The target is human methylmalonyl-CoA epimerase (MCEE), a mitochondrial enzyme that interconverts the two mirror forms of methylmalonyl-CoA at one carbon; the chain shown may be only one domain of it. Every structure, contact and verdict below is computed, and nothing here has been measured.

Target sequence: MGEETRLRHVAVAVKSIDTALPLWEALGLRLRHTEGVPSEGVRTAHLAAGGAEVELLEPLADDSPVGRFLAKQGPGLHHVALEVPDLSAALDRCSAAGLEPLGGGARDGTEGTRVAFFHPRDTGGVLLELVEPAPKPV

The binder is an 87-residue helical miniprotein. Starting design: GESEEVKELLAAIYRIMVEAVWEDDANFAGAAEGLKDEVRALSEEEFEELMRKVRELIDGFRPDFPEEDQGELEEFLEYLRELYESR

The two are predicted to dock like this:
């Protein structure tokens, strides 16, 4: 079975991880860890969900990116991330269909990944992240 | 090779720009304050690498921002340099 596009995570903006977390845990999602990311102004909780994750995003400040999202849109779905085996090929197919990613193309992500985002106007209302995983070690 | 600190900062700036386009809000000053300590900790070589890469990033995002916000993109580069030079 070859590599294919699959769900990597859904990210949910919340006012407080501590308040939001009990429901997700009661539904059987296991908390893997939490992480502060001061440079992005966010604290995150990573919940295992059948090979993918639910990520809860709590702003560290009202004027942070997630804080501004909450002020304008309220708590809720922030973005969906799909894992793709070949981001360049995926973006070429999107471009042929008249769809362009934000920022003019793919960028380096964390831990050797490549990423691209599509604006909600092109996806039916959801900020969409595409992630190409890091190459496996030789 | 490429600095891990520069990679992390560039990823953070990329996320700031993605969110700014989504929220239709080009106010970078508040978001960039969270980067202050990390920018100031860079070596001069790392900082110049960051500035080259942020300029490339900004150039890719220009079509995603309206004309009235183009000045804010340029001012962001100046802001990063001011943060670094004031350290």
């Amino acid at each position: 079975m070859g590599e294919e596009t699959r769900l990597r995570h859904v990210a949910v903006a919340v006012k407080s991880i501590d308040t939001a977390l009990p429901l997700w845990e009661a539904l059987g999602l296991r908390l893997r860890h939490t992480e502060g990311v001061p440079s992005e102004g966010v604290r995150t909780a990573h919940l295992a969900a059948g090979g993918a994750e639910v990520e809860l995003l709590e702003p560290l400040a009202d004027d942070s990116p997630v804080g501004r999202f909450l002020a304008k849109q309220g708590p809720g779905l922030h973005h969906v991330a799909l894992e793709v085996p070949d981001l360049s090929a995926a973006l070429d197919r999107c471009s042929a269909a008249g769809l362009e990613p934000l920022g003019g193309g793919a960028r380096d992500g964390t831990e050797g990944t490549r990423v691209a985002f599509f604006h909600p106007r092109d996806t039916g209302g959801v900020l969409l992240e595409l992630v190409e995983p890091a190459p496996k070690p030789v | 090779g490429e600095s891990e600190e520069v990679k992390e900062l560039l990823a953070a700036i990329y996320r700031i720009m993605v969110e700014a386009v989504w929220e239709d809000d080009a106010n970078f000053a508040g978001a960039a304050e969270g980067l202050k300590d990390e920018v100031r900790a860079l070596s001069e070589e790392e900082f110049e690498e960051l500035m080259r890469k942020v300029r490339e990033l900004i150039d890719g995002f220009r079509p995603d921002f309206p004309e009235e916000d183009q000045g804010e993109l340029e001012e962001f580069l100046e802001y990063l340099r001011e943060l670094y030079e004031s350290r």

The site on the target is a mixed surface. One edge is helical, with Pro65, Arg68, Phe69, Lys72 and Gln73, and nearby lie Pro38, Ser39 and Glu40. Strand residues His78, Arg107, Val115, Ala116 and Phe117 form another part, and a loop contributes Leu102, Gly103 and Gly104. So greasy patches sit beside several basic side chains.

In the starting model, the binder's helix 1 does most of the work: Tyr14, Val18, Val21 and Trp22 lie against apolar target residues, while Glu19, Glu23 and Asp25 meet polar or basic ones. Helix 3 adds Leu57, Phe61 and Asp64 near Arg107 and the Leu102 loop. Each round below tests one or two changes on the running best, which at first is this starting design.

## Round 1: Val21Asn with Phe61Gln

Val21Asn on helix 1 and Phe61Gln on helix 3 are made together, and the modelled interface deteriorates greatly; the running best stays the starting design. Val21 rests against the target's Leu102, and Phe61 covers Leu102 and Gly103. Afterwards neither new side chain has a position the model can be trusted on, so there are no new contacts to compare. A likely reason is that two polar amides replace two greasy side chains facing a leucine. The pair cannot be split into separate contributions.

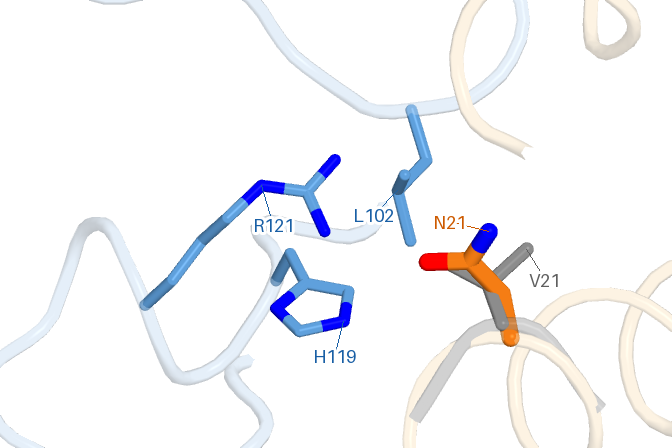
Close-up of Val21Asn, with the old side chain in gray, the new one in orange and the target's Leu102, His119 and Arg121 in blue. Only one of the repeated predictions is pictured each time, with dashes for its possible hydrogen bonds; the text goes by what most predictions agree on, which may be fewer bonds.

## Round 2: Glu23Leu

Glu23Leu, near the end of helix 1, is computed to be favorable, a plain gain, and it becomes the running best. Glu23 lies along the target's Lys72, hydrogen-bonds to it through its backbone, and reaches Gln73 with its side chain. Leu23 keeps the backbone bond but gives up Gln73, and now covers Arg68 and Phe69. Nearby, the binder's Asp25 picks up a salt bridge with Lys72. The gain probably reflects an apolar side chain meeting the aromatic Phe69.

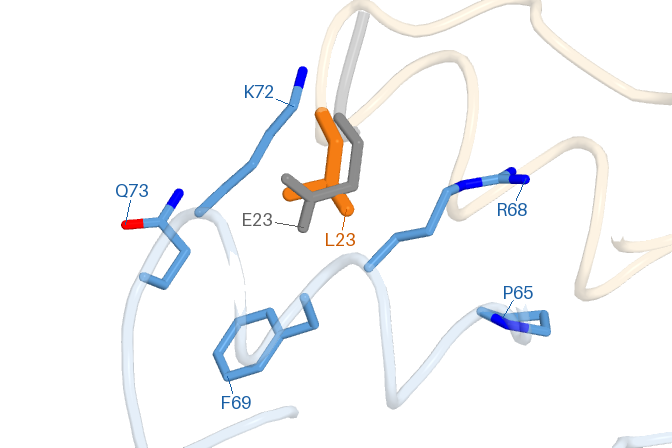
Close-up of Glu23Leu beside the target's Pro65, Arg68, Phe69, Lys72 and Gln73.

## Round 3: Asp69Ala

Asp69Ala, on helix 4, leaves the modelled interface essentially unchanged, and the change is not carried forward. Neither Asp69 nor Ala69 has a lasting contact with the target. The contact between the binder's Val21 and the target's Leu102 drops out of the model, yet the verdict does not move. A residue this far from the target would be expected to matter little to the interface, whatever its charge.

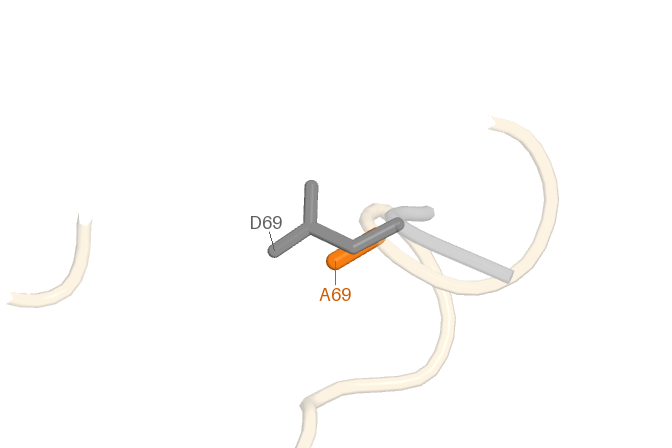
Close-up of Asp69Ala, with no target residue close enough to be drawn.

## Round 4: Tyr14Phe

Tyr14Phe, on helix 1, is disfavored by the calculation, a plain loss, so the running best stands. In the running best, Tyr14 lies against the target's Arg107, Val115 and Phe117. Phe14 keeps Arg107 and Phe117 but loses Val115. The two side chains differ only by a hydroxyl group, and the lost contact is modest, so the contacts give at best a partial explanation.

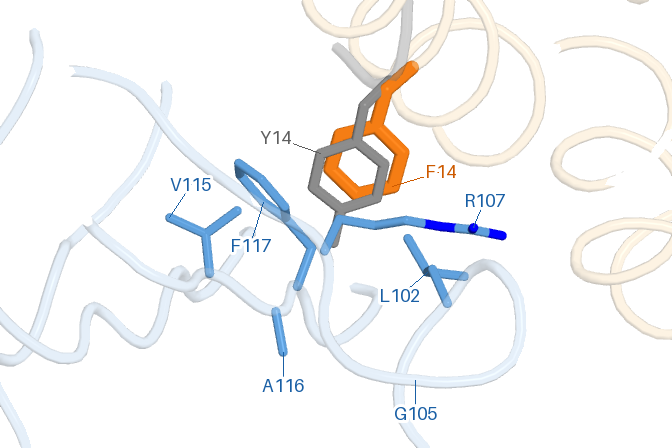
Close-up of Tyr14Phe with the target's Leu102, Gly105, Arg107, Val115, Ala116 and Phe117.

## Round 5: Val18Phe

With Val18Phe, in the middle of helix 1, the modelled interface deteriorates greatly, and the change is dropped. Val18 nestles among three apolar target residues, Leu102, Phe117 and Leu127. Phe18 is just as greasy, but the model cannot place it reliably. Since polarity hardly changes, size is the likelier problem: the space that holds a valine may not admit a benzyl group.

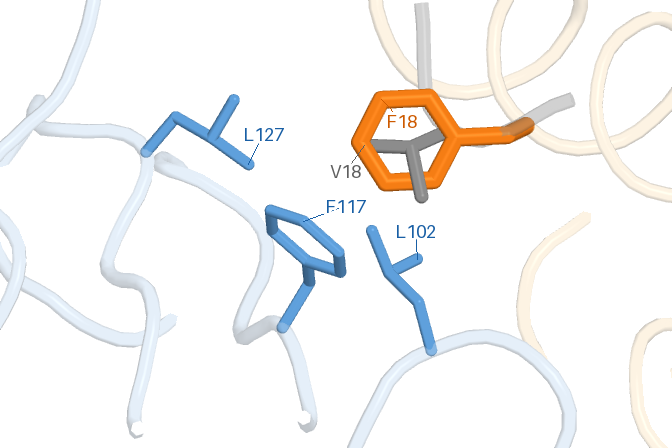
Close-up of Val18Phe with the target's Leu102, Phe117 and Leu127.

## Round 6: Gly34His

Gly34His, on helix 2, is favored by the calculation, a plain improvement, and joins Glu23Leu in the running best. Gly34 has no side chain and makes only slight contact with the target's Pro38. His34 lies against Ser39 and hydrogen-bonds to that residue's backbone. Elsewhere, the binder's Arg15 gains a salt bridge with the target's Glu40. A plausible reading is that a polar ring supplies contact and hydrogen bonding where glycine offered neither.

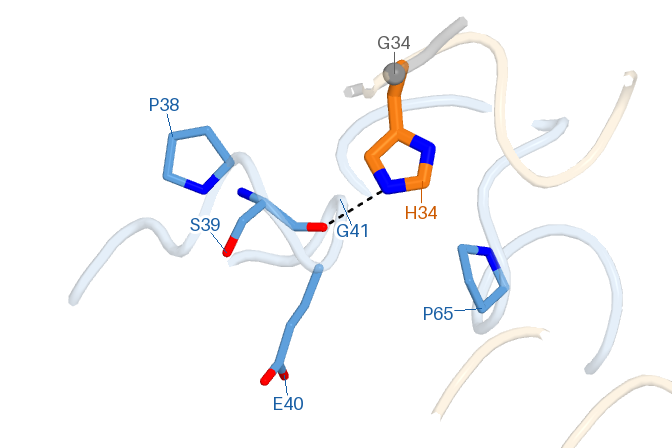
Close-up of Gly34His with the target's Pro38, Ser39, Glu40, Gly41 and Pro65.

## Round 7: Phe61Ile with Asp64Thr

Phe61Ile and Asp64Thr, both on helix 3, are computed to be strongly unfavorable together, and the running best is kept. Phe61 covers the target's Leu102 and Gly103; Asp64 also touches Leu102 and hydrogen-bonds through its side chain to the backbone of Gly103. Neither replacement settles into a dependable position. Isoleucine is still greasy but smaller than phenylalanine and not aromatic, which may weaken the cover over the loop. How much of the loss belongs to Asp64Thr is unknown.

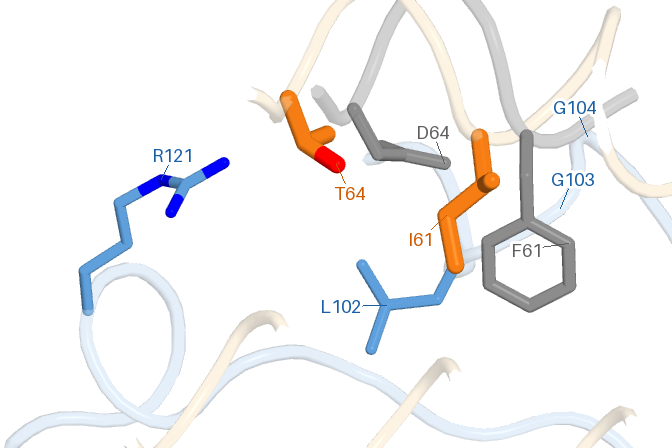
Close-up of Phe61Ile and Asp64Thr with the target's Leu102, Gly103, Gly104 and Arg121.

## Round 8: Tyr14Val

Tyr14Val returns to the helix 1 position of round 4, and this time the modelled interface holds roughly level; the change is not adopted. Tyr14 now touches the target's Arg107, Val115 and Phe117 and also hydrogen-bonds to the backbone of Phe117. Val14 keeps only the Phe117 contact, while the binder's His34 newly reaches Ser64. On paper valine loses more than phenylalanine did, yet it fares better. The contacts do not explain this, and it warns against reading a contact list as a score.

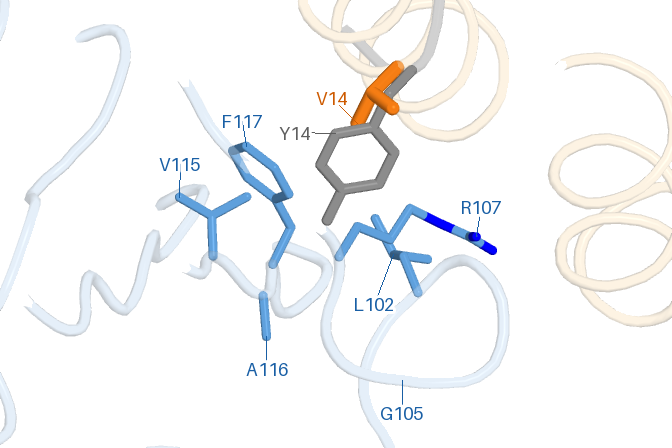
Close-up of Tyr14Val with the target's Leu102, Gly105, Arg107, Val115, Ala116 and Phe117.

## Round 9: Arg15Tyr with Leu23Glu

Arg15Tyr and Leu23Glu, both on helix 1, are disfavored by the calculation as a pair, a plain loss, and the running best is unchanged. Arg15 forms a salt bridge with the target's Glu40 and lies on Phe117; Tyr15 manages only a slight brush with Pro65. Leu23 covers Arg68, Phe69 and Lys72. Glu23 keeps the last two and regains hydrogen bonds to Lys72 and Gln73, but loses Arg68. The binder's Glu8 also loses contact with Ser39. One likely factor is that tyrosine, being uncharged, cannot replace arginine's pairing with Glu40. The return to glutamate agrees in direction with round 2, but the two effects are not separated here.

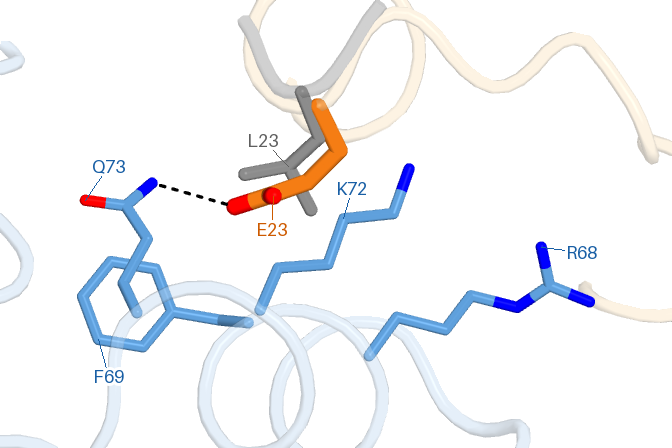
Close-up of Leu23Glu with the target's Arg68, Phe69, Lys72 and Gln73.

## Round 10: Glu33Ser

Glu33Ser, on helix 2, makes no real difference to the modelled interface, and it is set aside. Glu33 has no lasting contact with the target, whereas Ser33 forms a hydrogen bond with the target's Asp63. A new hydrogen bond might be expected to help. Perhaps it adds little because both partners could bond to water instead.

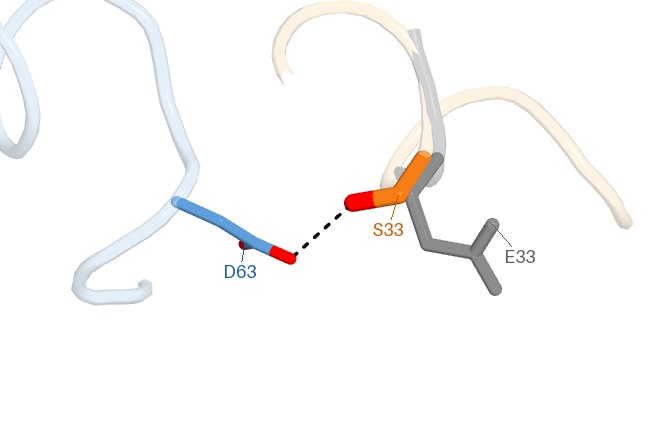
Close-up of Glu33Ser with the target's Asp63.

## Round 11: Glu19Lys with Val21Ile

Glu19Lys and Val21Ile, on helix 1, come together, and the modelled interface deteriorates greatly; neither is kept. Glu19 sits against the target's Pro65 and hydrogen-bonds to His78. Lys19 keeps Pro65 but loses His78. Ile21 keeps valine's contact with Leu102 and adds His119, so that contact list looks no poorer. The reversed charge at 19 is a reasonable suspect, since this region of the target already carries the basic Arg68 and Lys72. Still, the pair leaves isoleucine's share open.

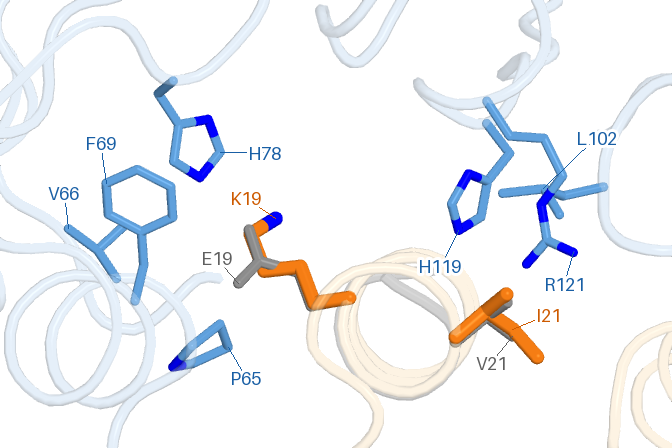
Close-up of Glu19Lys and Val21Ile with the target's Pro65, Val66, Phe69, His78, Leu102, His119 and Arg121.

## Round 12: Leu57Ser

Leu57Ser, on helix 3, is computed to be unfavorable, a plain loss, and the running best remains as it was. Leu57 lies along the target's Arg107, whose long side chain has an apolar stretch as well as a charge. Ser57 scarcely reaches it. The binder's His34 gains a contact with Ser64, which evidently does not make up the difference. Because this change stands alone, the loss belongs to position 57, and the simplest inference is that serine is too small and polar to cover the arginine.

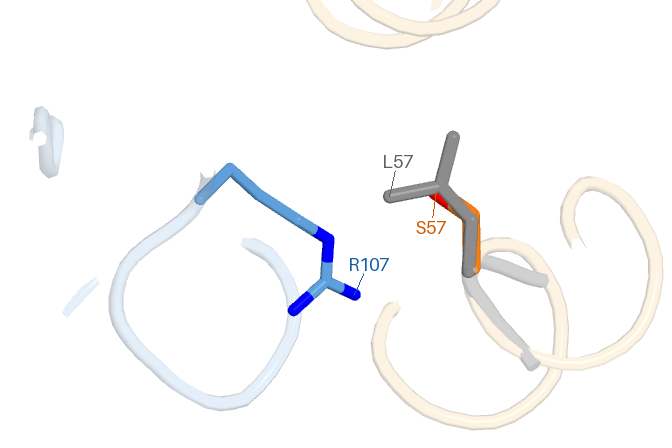
Close-up of Leu57Ser with the target's Arg107.

## Round 13: Tyr14Phe

Tyr14Phe is tried again, now on a running best that includes Gly34His. The modelled interface deteriorates, again plainly, and tyrosine stays. Phe14 keeps Arg107, Val115 and Phe117 this time, and what disappears is the side-chain hydrogen bond to the backbone of Phe117. It is tempting to blame the missing hydroxyl, but Val14 lacks it too and came out level. The loss with phenylalanine is therefore repeatable in the calculation but not explained by it.

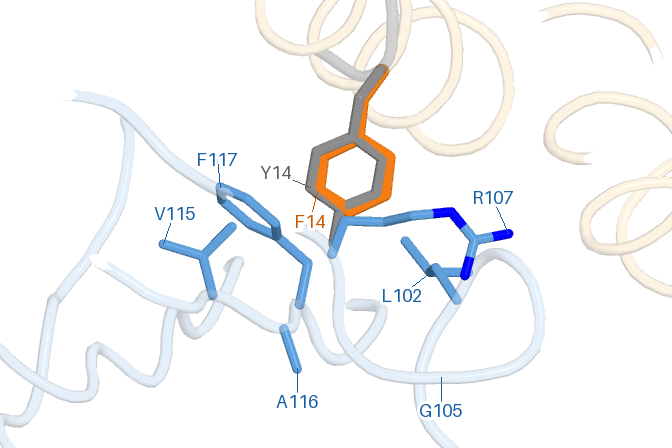
Close-up of the repeated Tyr14Phe with the target's Leu102, Gly105, Arg107, Val115, Ala116 and Phe117.

## Round 14: Glu19Gln with Leu35Lys

Glu19Gln on helix 1 and Leu35Lys on helix 2 together leave the predicted interface about where it was, and the running best is retained. Gln19 stays on the target's Pro65 and hydrogen-bonds to its backbone, in place of glutamate's bond to His78. Leu35 rests on Ser39; Lys35 instead hydrogen-bonds to the backbone of Ser39 and forms a salt bridge with Glu40. Against that, the binder's Glu8 loses Ser39 and His34 loses its hydrogen bond there. Gains and losses may simply cancel, lysine's charge suiting Glu40 while other contacts at Ser39 are given up.

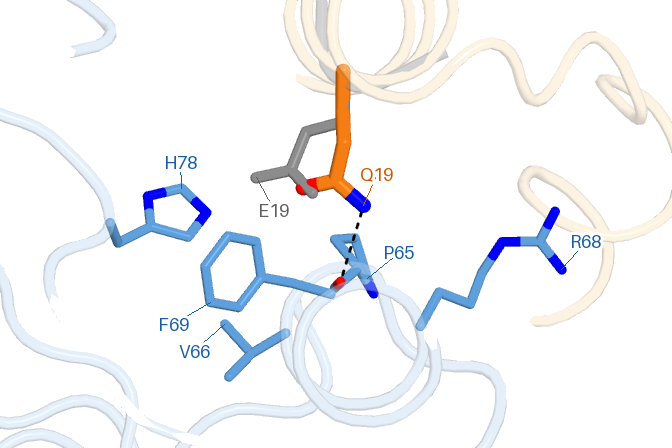
Close-up of Glu19Gln with the target's Pro65, Val66, Arg68, Phe69 and His78.

## Round 15: Glu56Asp

Glu56Asp, on helix 3, is computed to be neutral, neither helping nor hurting noticeably, and is not taken up. Both side chains make only marginal contact with the target's Arg107. The hydrogen bond from Tyr14 to the backbone of Phe117 vanishes from this model without shifting the verdict. Aspartate keeps glutamate's negative charge on a shorter side chain, so a small effect at the margin is unsurprising.

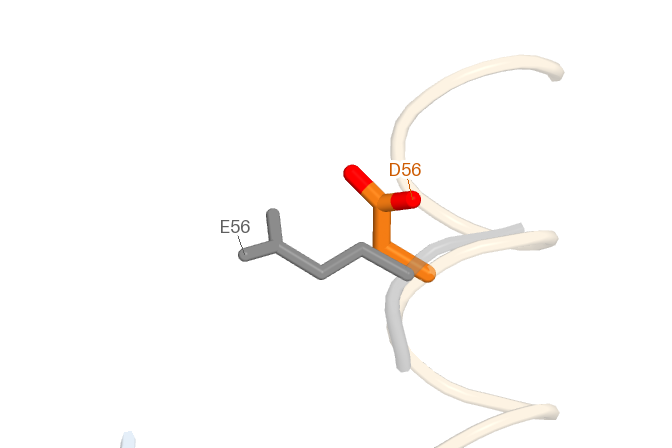
Close-up of Glu56Asp, with no target residue close enough to be drawn.

## Round 16: Trp22Ala with Gly60Ala

Trp22Ala on helix 1 and Gly60Ala on helix 3 are made together, and the modelled interface improves plainly; both enter the running best. Trp22 spreads over the target's Phe69, His78, Pro120 and Leu127, while Ala22 keeps only the last two. Gly60 loses a backbone-to-backbone hydrogen bond with Gly104, and Ala60 merely grazes Gly103 and Gly104. In return, the binder's Ile16 reaches Pro65, Glu19 lies against His78, and Val21 gains a backbone hydrogen bond to His119. Glu2 also moves out of its like-charged closeness to Asp108, though Glu8 loses Ser39 and Tyr14 loses Val115. Perhaps the smaller side chain at 22 lets its neighbors settle closer, but the credit cannot be divided between the two changes.

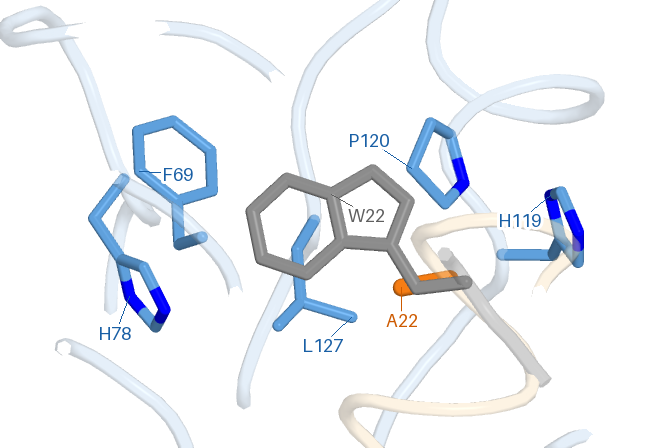
Close-up of Trp22Ala with the target's Phe69, His78, His119, Pro120 and Leu127.

## Round 17: Ala31Met

Ala31Met, on helix 2, leaves the calculation undecided, with the outcome about the same, and alanine is kept. Ala31 just grazes the target's Asp63, whereas Met31 covers Ser64, Pro65 and Arg68. Tyr14 regains Val115, and His34 touches Glu40 and Gly41. However, backbone hydrogen bonds are lost, from Asp25 and Asn27 to Arg68 and from Glu33 to Asp63. The larger greasy side chain seems to buy surface at the price of polar contacts, a fair trade at best.

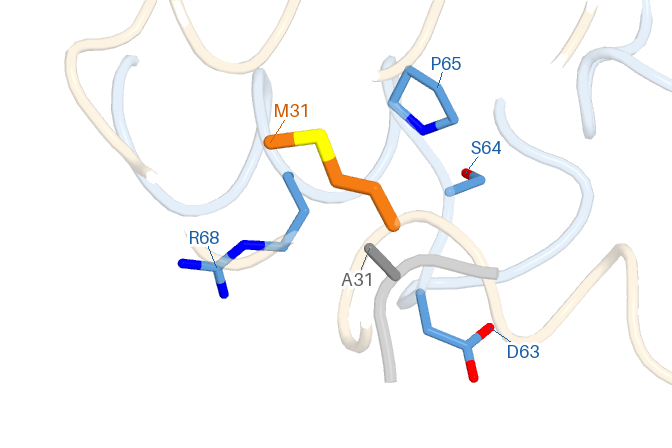
Close-up of Ala31Met with the target's Asp63, Ser64, Pro65 and Arg68.

## Round 18: Glu85Arg

Glu85Arg, on helix 4, has no appreciable effect on the modelled interface, and the running best is not replaced. Neither the glutamate nor the arginine has a lasting contact with the target. Even a full reversal of charge seems to count for little at this distance.

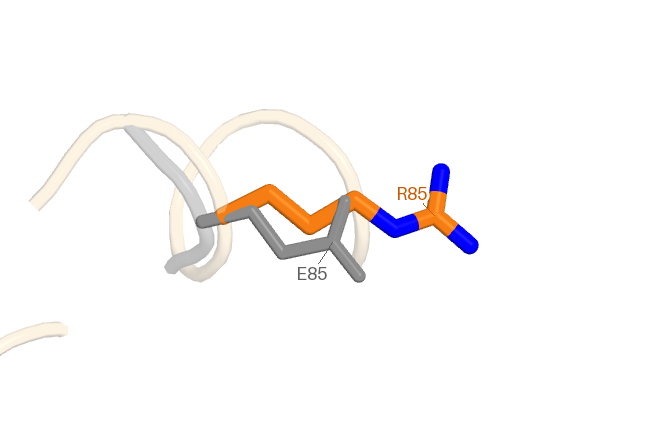
Close-up of Glu85Arg, with no target residue close enough to be drawn.

## What this target wants from a binder

The overall best is the design from round 16, which carries Glu23Leu, Gly34His, Trp22Ala and Gly60Ala. Its computed interface is far more favorable than that of the starting design. Final design: GESEEVKELLAAIYRIMVEAVALDDANFAGAAEHLKDEVRALSEEEFEELMRKVRELIDAFRPDFPEEDQGELEEFLEYLRELYESR

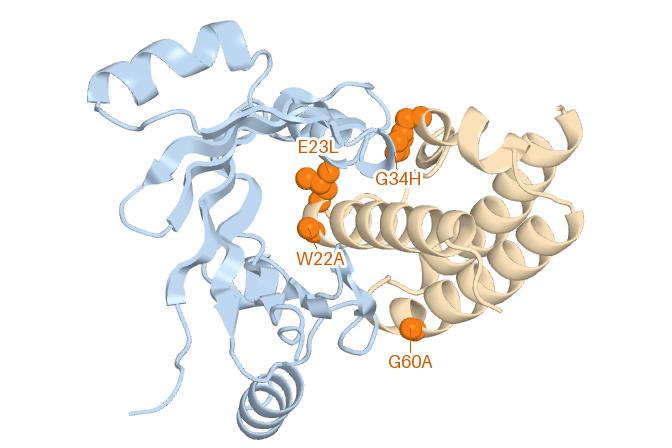
The whole final complex, with the target in pale blue, the binder in pale orange and the side chains that differ from the start as orange spheres.

The predictions favor a compact, greasy helix 1 against Leu102, Phe117 and Leu127. Valine serves well at 18, where phenylalanine appears too large. Valine also stays at 21, though asparagine and isoleucine were each tested only alongside another change. At 23 leucine is preferred over glutamate, beside Phe69 and the long side chains of Arg68 and Lys72. Alanine at 22 belongs to a favorable pair, so its own value, like that of alanine at 60, remains uncertain.

Charge should answer charge. Asp25 pairs with Arg68, and Arg15 pairs with Glu40. At 19, glutamate or glutamine looks acceptable, while lysine appeared only in a strongly unfavorable pair. At 34, histidine is favored over glycine; its exact partners shift between models, and in the final one it meets Asp63 and Ser64 rather than Ser39.

On helix 3, leucine at 57 is favored for covering Arg107. Phe61 and Asp64 hold the Leu102 and Gly103 loop, and every replacement tried there came in a pair that fared far worse. At 14, tyrosine is safer than phenylalanine, valine is about equal, and the reason is open.

What the predictions advise against is polar or undersized side chains facing the greasy patches, excess bulk at 18, and effort spent on positions such as 69 and 85, which lie away from the target. Whether any of these designs truly binds remains to be tested.